# Mutating an antibody Fv against a muconolactone isomerase domain

Target, muconolactone isomerase domain-containing protein from Poribacteria bacterium: MQIHVNWNVFETVIGSAMIGEVRQHVGPLIGKLMESGKMESHGVYADGRGGFIVLNVDGADEVLSLLYPLHDFATIETRPIVSFQELGEFLQSHAA

Starting Fv, numbered sequentially along each chain: VH: EVQLEQSGAELMKPGASVKISCKATGYKFKFYPIEWIKQRPGHSLEWIGEIWLVLDGEYYNEKVKGKVTFTADASSNTAYMQLSSLTSEDSAVYYCARGFFYFDYWGQGTTLTVSS VL: DIELTQSPATLSVTPGDSVSLSCRASQSIGSFLHWYQQKSHESPRLLIKYASRLESGIPSRFSGSGSGTDFTLSINSVETEDFGVYFCQQAVGWHSTFGGGTKLDIK

In silico complex, binder last:
Amino acid sequence: MQIHVNWNVFETVIGSAMIGEVRQHVGPLIGKLMESGKMESHGVYADGRGGFIVLNVDGADEVLSLLYPLHDFATIETRPIVSFQELGEFLQSHAA
Amino acid sequence: EVQLEQSGAELMKPGASVKISCKATGYKFKFYPIEWIKQRPGHSLEWIGEIWLVLDGEYYNEKVKGKVTFTADASSNTAYMQLSSLTSEDSAVYYCARGFFYFDYWGQGTTLTVSS
Amino acid sequence: DIELTQSPATLSVTPGDSVSLSCRASQSIGSFLHWYQQKSHESPRLLIKYASRLESGIPSRFSGSGSGTDFTLSINSVETEDFGVYFCQQAVGWHSTFGGGTKLDIK
Repeated sequence: MQIHVNWNVFETVIGSAMIGEVRQHVGPLIGKLMESGKMESHGVYADGRGGFIVLNVDGADEVLSLLYPLHDFATIETRPIVSFQELGEFLQSHAA
Repeated sequence: EVQLEQSGAELMKPGASVKISCKATGYKFKFYPIEWIKQRPGHSLEWIGEIWLVLDGEYYNEKVKGKVTFTADASSNTAYMQLSSLTSEDSAVYYCARGFFYFDYWGQGTTLTVSS
Repeated sequence: DIELTQSPATLSVTPGDSVSLSCRASQSIGSFLHWYQQKSHESPRLLIKYASRLESGIPSRFSGSGSGTDFTLSINSVETEDFGVYFCQQAVGWHSTFGGGTKLDIK
């Protein structure tokens, strides 16, 4: 299943030095996700305070595990997603 | 009650190989990394690496390249560390611990003695 | 690798004294420093995470401070059970290193 993840550093993470140190934790996590095949895509927001990850996982509890390292310094929002192809296949199979 | 239980002490000859186990209970084993740490007598702690099953990932300190292999058995909630081509420098207490960035639960340690 | 230098190597005190242990990083690690206690013949125990956050179940006489490169573990009114070795640890880049340790001995 695919999960869209939005992460943003806490407002208590103040200044370029502290944000930079948070990135030193996030960057290697992105690298590990890329190597494992658990990540479809990612990006950092232009304000430098967050980003998104699209995860490819076997269950919701994997999302909890993979994102747990971020809990101490970021808010995390997740949403299940489907591709346009998957949506189209579903609609075609249910069209009368 | 998270618990990490390690295999018993090992007495080995130089050139041999040994496999140390770490059995986890009280949490979902595959969702936390297991960290491996070496402590020689009178020395500090040295991070060896980690295994994180949800990623099928093993990550090693470059200083132990070729010496150490991590494996795990998800059905028995057990992580393993194999050390090869043993020398006296491998004599130490080896710990497993539960990661990520800090290690909140530790095994009791496994003493490895390599003597000729 | 990020090196962590602990000082002093040994600190001899009488129960009831207050002490401070230093950990210095070779480069800035923000607040991403953790402290452990290791008593004789025991595995390490996590005391402080993220420089100043006391781990659940750890007595309040332990506290941590610092950010950047200089960190301090403080013990207010040392008890006999506090003697042992204290280690600092960091994991920037998901690569952990430990300090050399400070041994807290009875005077």

All structures and outcomes here are computed predictions, not laboratory measurements.

## Heavy-chain W52A and F101V

Heavy-chain W52A with F101V gives a large predicted loss against the starting template. Trp52 originally rests on target Leu29 and Leu66, and Phe101 on target His25, Pro69 and Phe73. With both rings gone, the candidate cannot be placed reliably, plausibly for lack of nonpolar contact.

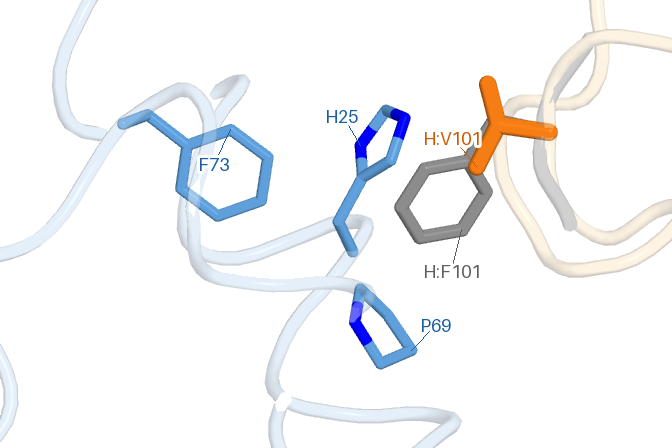
Heavy-chain F101V overlaid on the template's pose (old side chain gray, new orange), with target His25, Pro69 and Phe73 in blue. Dashes in these pictures mark polar contacts in a single prediction; some don't hold up in repeat predictions, and the text doesn't count them.

## Light-chain I29A and S31Y

Light-chain I29A and S31Y leave predicted affinity about level, so neither is kept. Position 29 only grazes target Glu21, before and after. Tyr31 gains contact with target Met18, perhaps offset by the loss of heavy-chain Lys28's salt bridge to target Asp61.

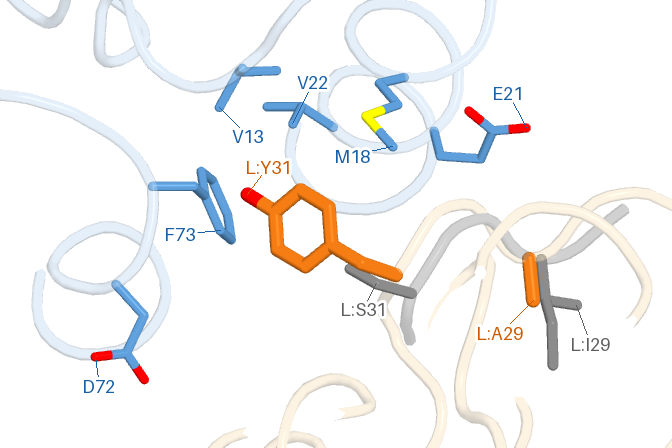
Light-chain I29A and S31Y near target Met18 and Glu21.

## Heavy-chain F31S and W52G

Heavy-chain F31S with W52G is predicted to destabilize the complex severely. Phe31's ring, which lies against target Asp61, Glu62 and Ser65, disappears along with Trp52's cover over the target leucines. No dependable binding arrangement emerges.

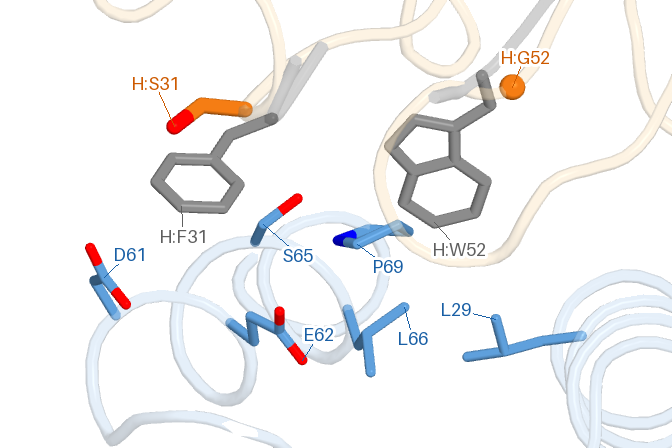
Heavy-chain F31S and W52G on the template's pose, near target Leu29, Asp61, Glu62, Ser65 and Leu66.

## Heavy-chain F101T, light-chain F32W

Predicted affinity decreases with heavy-chain F101T and light-chain F32W. The small, polar Thr101 keeps target His25 but loses Pro69 and Phe73. Trp32 retains target Val22, His25 and Phe73 but loses Glu21, while heavy-chain Trp52 slips off target Leu29. Either mutation could be responsible.

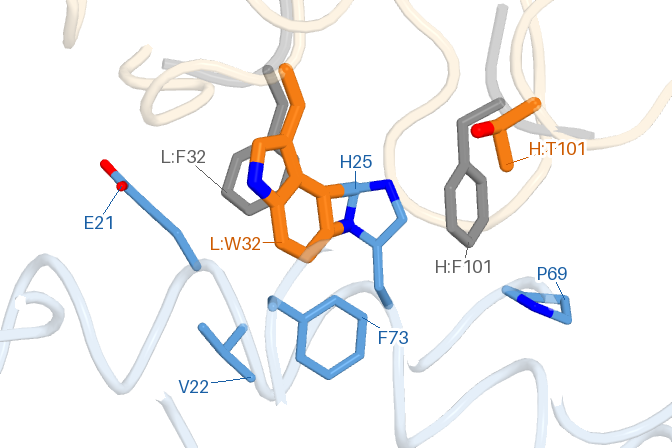
Heavy-chain F101T and light-chain F32W beside target Glu21, His25, Pro69 and Phe73.

## Heavy-chain F101L, light-chain W94E

Heavy-chain F101L with light-chain W94E is predicted to impair binding greatly. In the template, Trp94 hydrogen-bonds to the backbone of target His25 and also contacts Pro28, Leu29, Lys32 and Pro69. Glutamate probably suits this largely nonpolar patch poorly, but Phe101's ring is also missing, and the candidate's placement is uncertain.

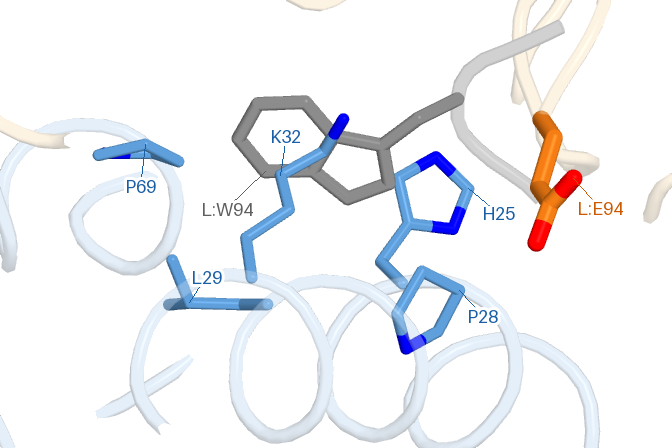
Light-chain W94E on the template's pose, with target His25, Pro28, Leu29, Lys32 and Pro69.

## Light-chain F32G and Y50R

Light-chain F32G and Y50R bring a predicted gain, and both enter the template. Tyr50 hydrogen-bonds to target Asp72; Arg50 instead lies along Asp72 and Phe73 and forms a salt bridge with Glu21. Phe32's packing is lost, but the backbones of light-chain Ser31 and Gly32 now hydrogen-bond to target Glu21, replacing light-chain Ser28 and Gly30. Removing the ring may let arginine reach that carboxylate, though neither mutation is tested alone.

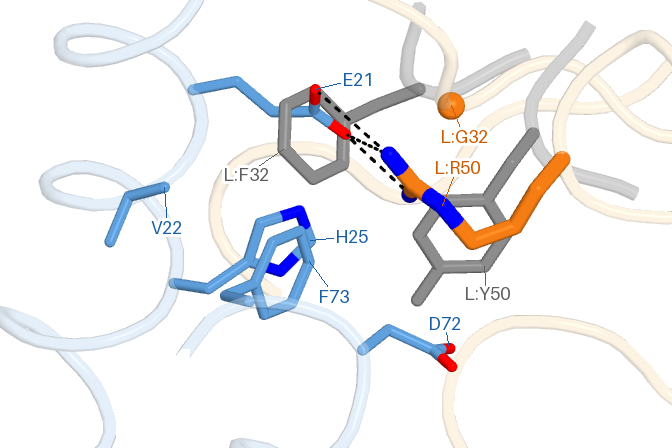
Light-chain F32G and Y50R with target Glu21, Asp72 and Phe73.

## Heavy-chain Y59S, light-chain I29K

Predicted affinity decreases sharply with heavy-chain Y59S and light-chain I29K. Serine removes the ring that lies against target Lys32, while lysine adds charge at a position that hardly reaches the target and may support its own loop. Without a trustworthy complex, the cause stays open.

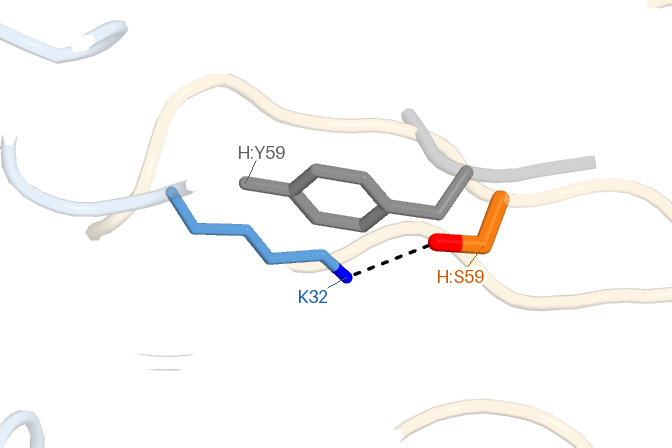
Heavy-chain Y59S beside target Lys32.

## Heavy-chain F101V, light-chain S28M

A large predicted loss follows heavy-chain F101V with light-chain S28M, and no clear docking results. Ser28 only brushes target Ala17, so the likelier cause is valine's inability to span target His25, Pro69 and Phe73.

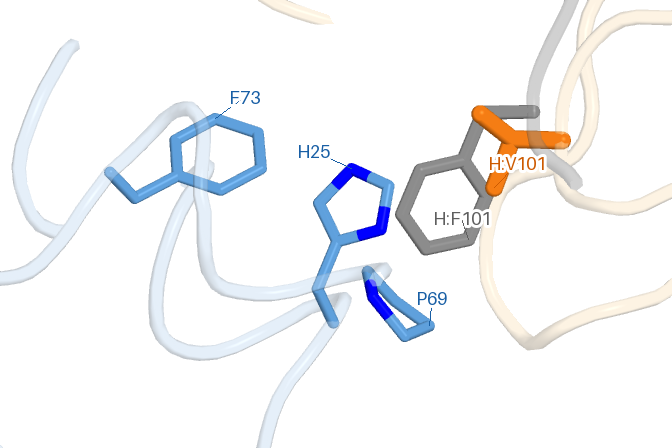
Heavy-chain F101V with target His25, Pro69 and Phe73.

## Heavy-chain F100G, light-chain G93S

Heavy-chain F100G and light-chain G93S are predicted to destabilize the complex greatly, leaving its geometry unresolved. Phe100 covers target Tyr68 and Pro69, and Gly93 shares a backbone hydrogen bond with target Gln24. Losing the ring, restricting the flexible glycine position, or both could matter.

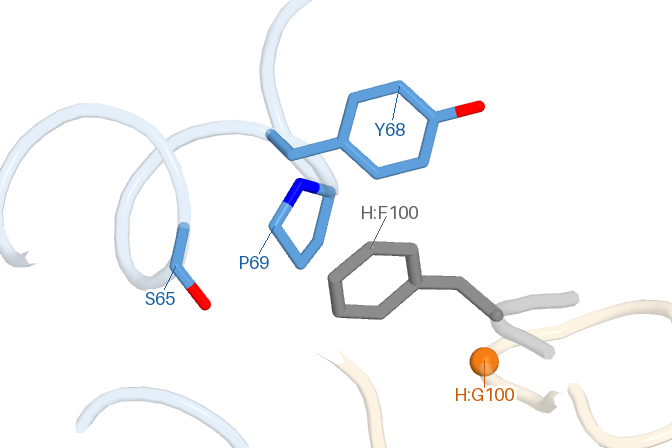
Heavy-chain F100G near target Ser65, Tyr68 and Pro69.

## Heavy-chain F31L and L55V

Heavy-chain F31L with L55V is predicted to improve binding, and the pair is carried forward. Leu31 preserves contact with target Asp61 and Ser65, including the backbone hydrogen bond to Ser65, so a ring seems unnecessary here. Val55 keeps target Ser36 but releases Lys32, Lys38 and Leu66. Heavy-chain Trp52 now reaches target Lys32, possibly using the vacated space.

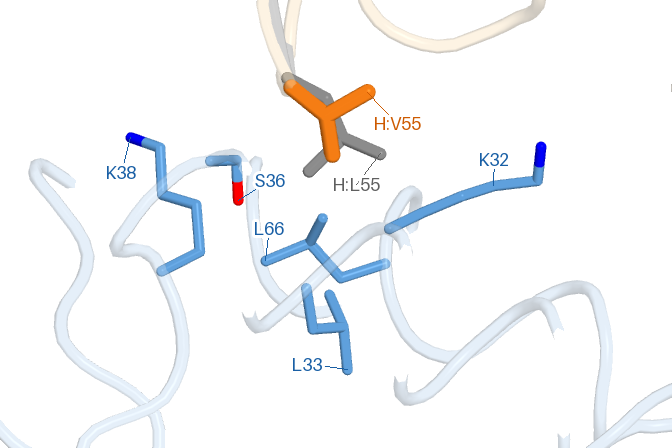
Heavy-chain L55V with target Lys32, Ser36, Lys38 and Leu66.

## Heavy-chain W52F

Heavy-chain W52F produces a predicted loss. Trp52 contacts target Leu29, Lys32 and Leu66 and hydrogen-bonds to Ser65; phenylalanine, smaller and lacking the indole NH, keeps only Leu66. Light-chain Trp94 also loses its packing against target His25. A salt bridge gained between heavy-chain Glu50 and target Lys32 does not compensate.

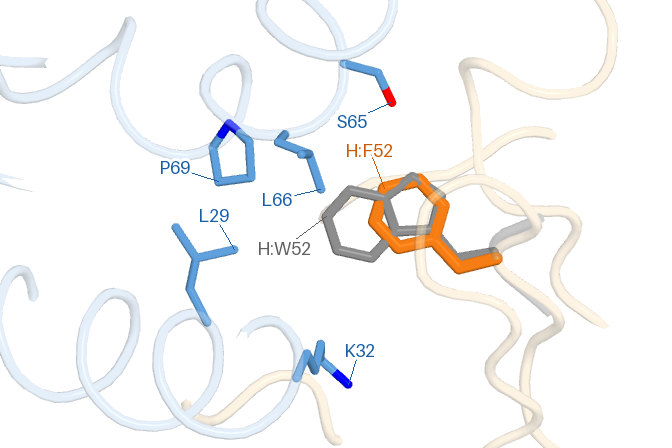
Heavy-chain W52F among target Leu29, Lys32, Ser65 and Leu66.

## Heavy-chain Y32E

With heavy-chain Y32E, predicted affinity increases, and this candidate becomes the template. Tyr32 scarcely reaches target Ser65, and Glu32 has no consistent target partner, so the contacts do not explain the gain.

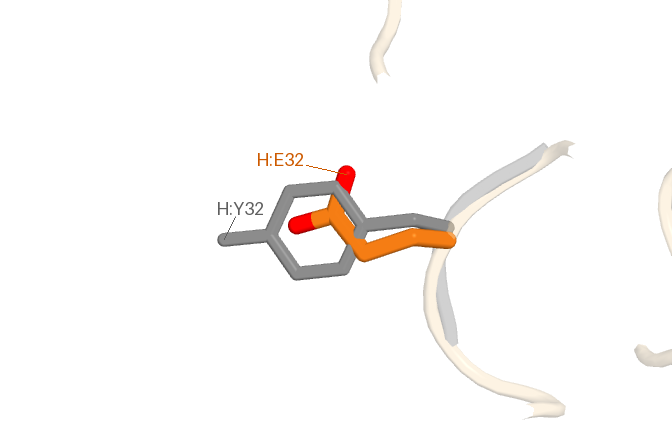
Heavy-chain Y32E, with no target residue close enough to draw.

## Light-chain I29K and W94H

Light-chain I29K and W94H are predicted to impair binding severely. Lys29 gains a hydrogen bond to target Gln24, but His94 retains only target Lys32 from tryptophan's broad footprint. Heavy-chain Val54, Phe101 and Tyr102 lose contacts with target Ser65, His25 and Asp72, respectively. Added salt bridges to target Lys32 and Asp72 apparently cannot replace the lost packing.

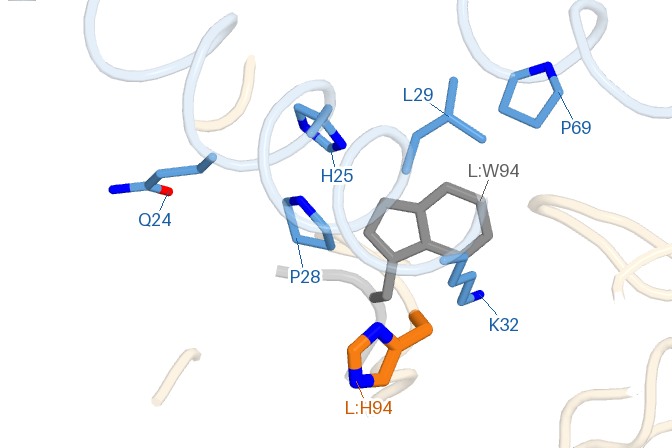
Light-chain W94H with target His25, Pro28, Leu29, Lys32 and Pro69.

## Heavy-chain K28L, light-chain S28V

Heavy-chain K28L with light-chain S28V is predicted to be roughly neutral, and the template stands. Val28 settles against target Ala17, while Leu28 gives up the salt bridge to target Asp61 and light-chain Gly93 loses its bond to target Gln24. These changes may cancel.

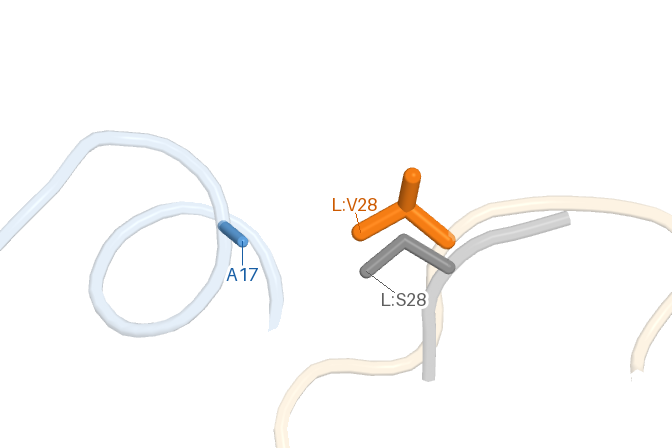
Light-chain S28V beside target Ala17.

## Heavy-chain W52L and Y102V

Heavy-chain W52L and Y102V cause a large predicted loss. Leu52 merely skims target Lys32, suggesting that hydrophobicity alone cannot substitute for tryptophan. Val102 lacks tyrosine's hydrogen bond to target Asp72, and the bond between light-chain Gly93 and target Gln24 also disappears.

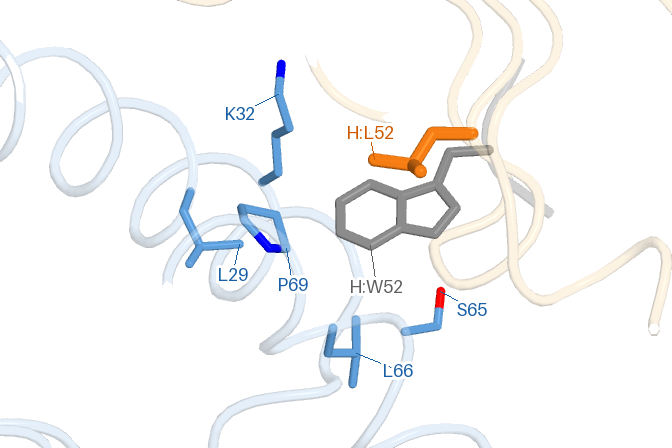
Heavy-chain W52L near target Leu29, Lys32, Ser65 and Leu66.

## Heavy-chain L31Y, light-chain W94L

With heavy-chain L31Y and light-chain W94L, predicted affinity decreases steeply, and no convincing complex forms. Leu94 lacks the broad ring that spans target His25, Pro28 and Leu29, although Tyr31 might also fit poorly against target Asp61 and Ser65.

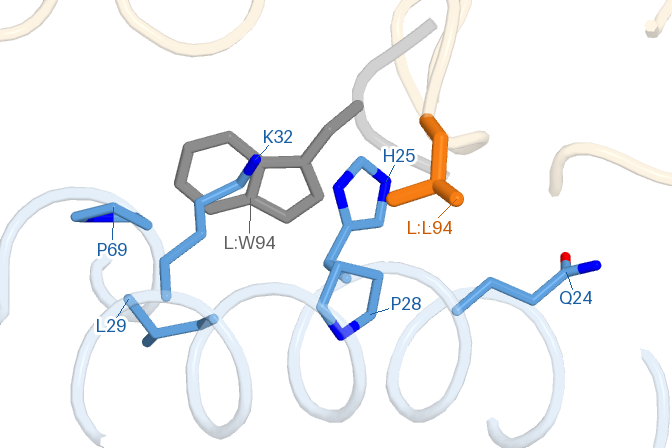
Light-chain W94L on the template's pose, near target His25, Pro28, Leu29 and Lys32.

## Heavy-chain W52A

Heavy-chain W52A alone is predicted to destabilize the complex severely, leaving no reliable placement. A methyl group presumably cannot bridge target Leu29, Lys32 and Leu66, and it offers Ser65 no hydrogen bond. The loss exceeds that with phenylalanine, suggesting that ring area matters.

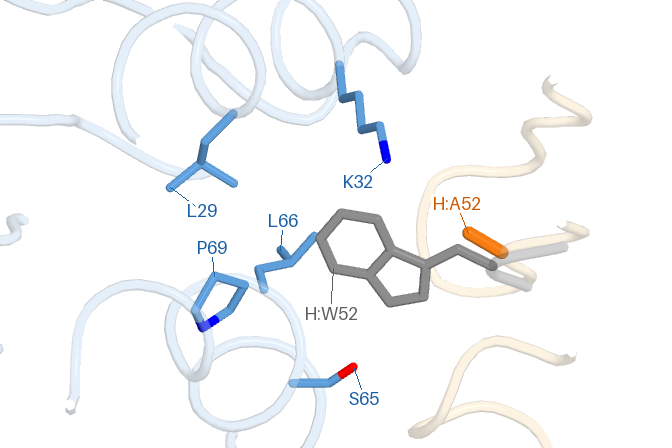
Heavy-chain W52A with target Leu29, Lys32, Ser65 and Leu66.

## The resulting design

The best design is the heavy-chain Y32E candidate, which also carries heavy-chain F31L and L55V and light-chain F32G and Y50R. It shows a large predicted gain over the start, with a confidently modelled interface.

Final sequence: VH: EVQLEQSGAELMKPGASVKISCKATGYKFKLEPIEWIKQRPGHSLEWIGEIWLVVDGEYYNEKVKGKVTFTADASSNTAYMQLSSLTSEDSAVYYCARGFFYFDYWGQGTTLTVSS VL: DIELTQSPATLSVTPGDSVSLSCRASQSIGSGLHWYQQKSHESPRLLIKRASRLESGIPSRFSGSGSGTDFTLSINSVETEDFGVYFCQQAVGWHSTFGGGTKLDIK

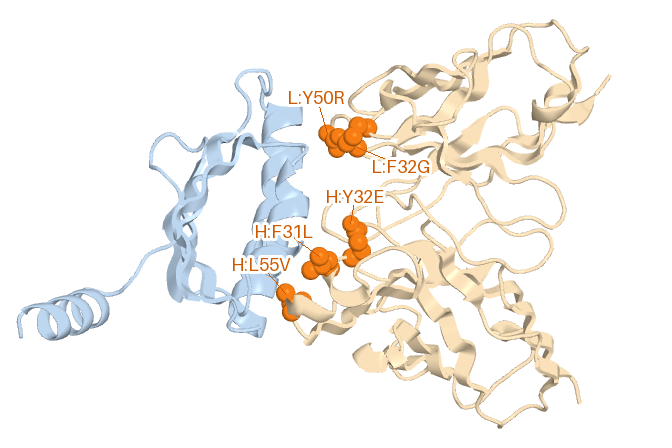
The final complex, with the target pale blue, the binder pale orange and mutated side chains as orange spheres.

## What this target wants

The predictions favor large aromatics against the target's helices. The clearest case is heavy-chain Trp52, over target Leu29, Lys32 and Leu66. Paired mutations also support keeping light-chain Trp94 near target His25 and Pro28, and heavy-chain Phe101 across target His25, Pro69 and Phe73. Evidence for heavy-chain Phe100 and Tyr59 is thinner.

Around this core, the predictions favor polar partners for target Glu21: light-chain Arg50 together with glycine at light-chain position 32. Light-chain Arg53 and heavy-chain Tyr102 meet target Asp72. Heavy-chain Leu31 and Val55 are favored as a smaller aliphatic pair, and heavy-chain Glu32 is favored without evident contact.

Avoid shrinking the core aromatics or counting on salt bridges to replace them. Extra peripheral packing on target Ala17 or Met18 brings no net predicted gain in the combinations tried.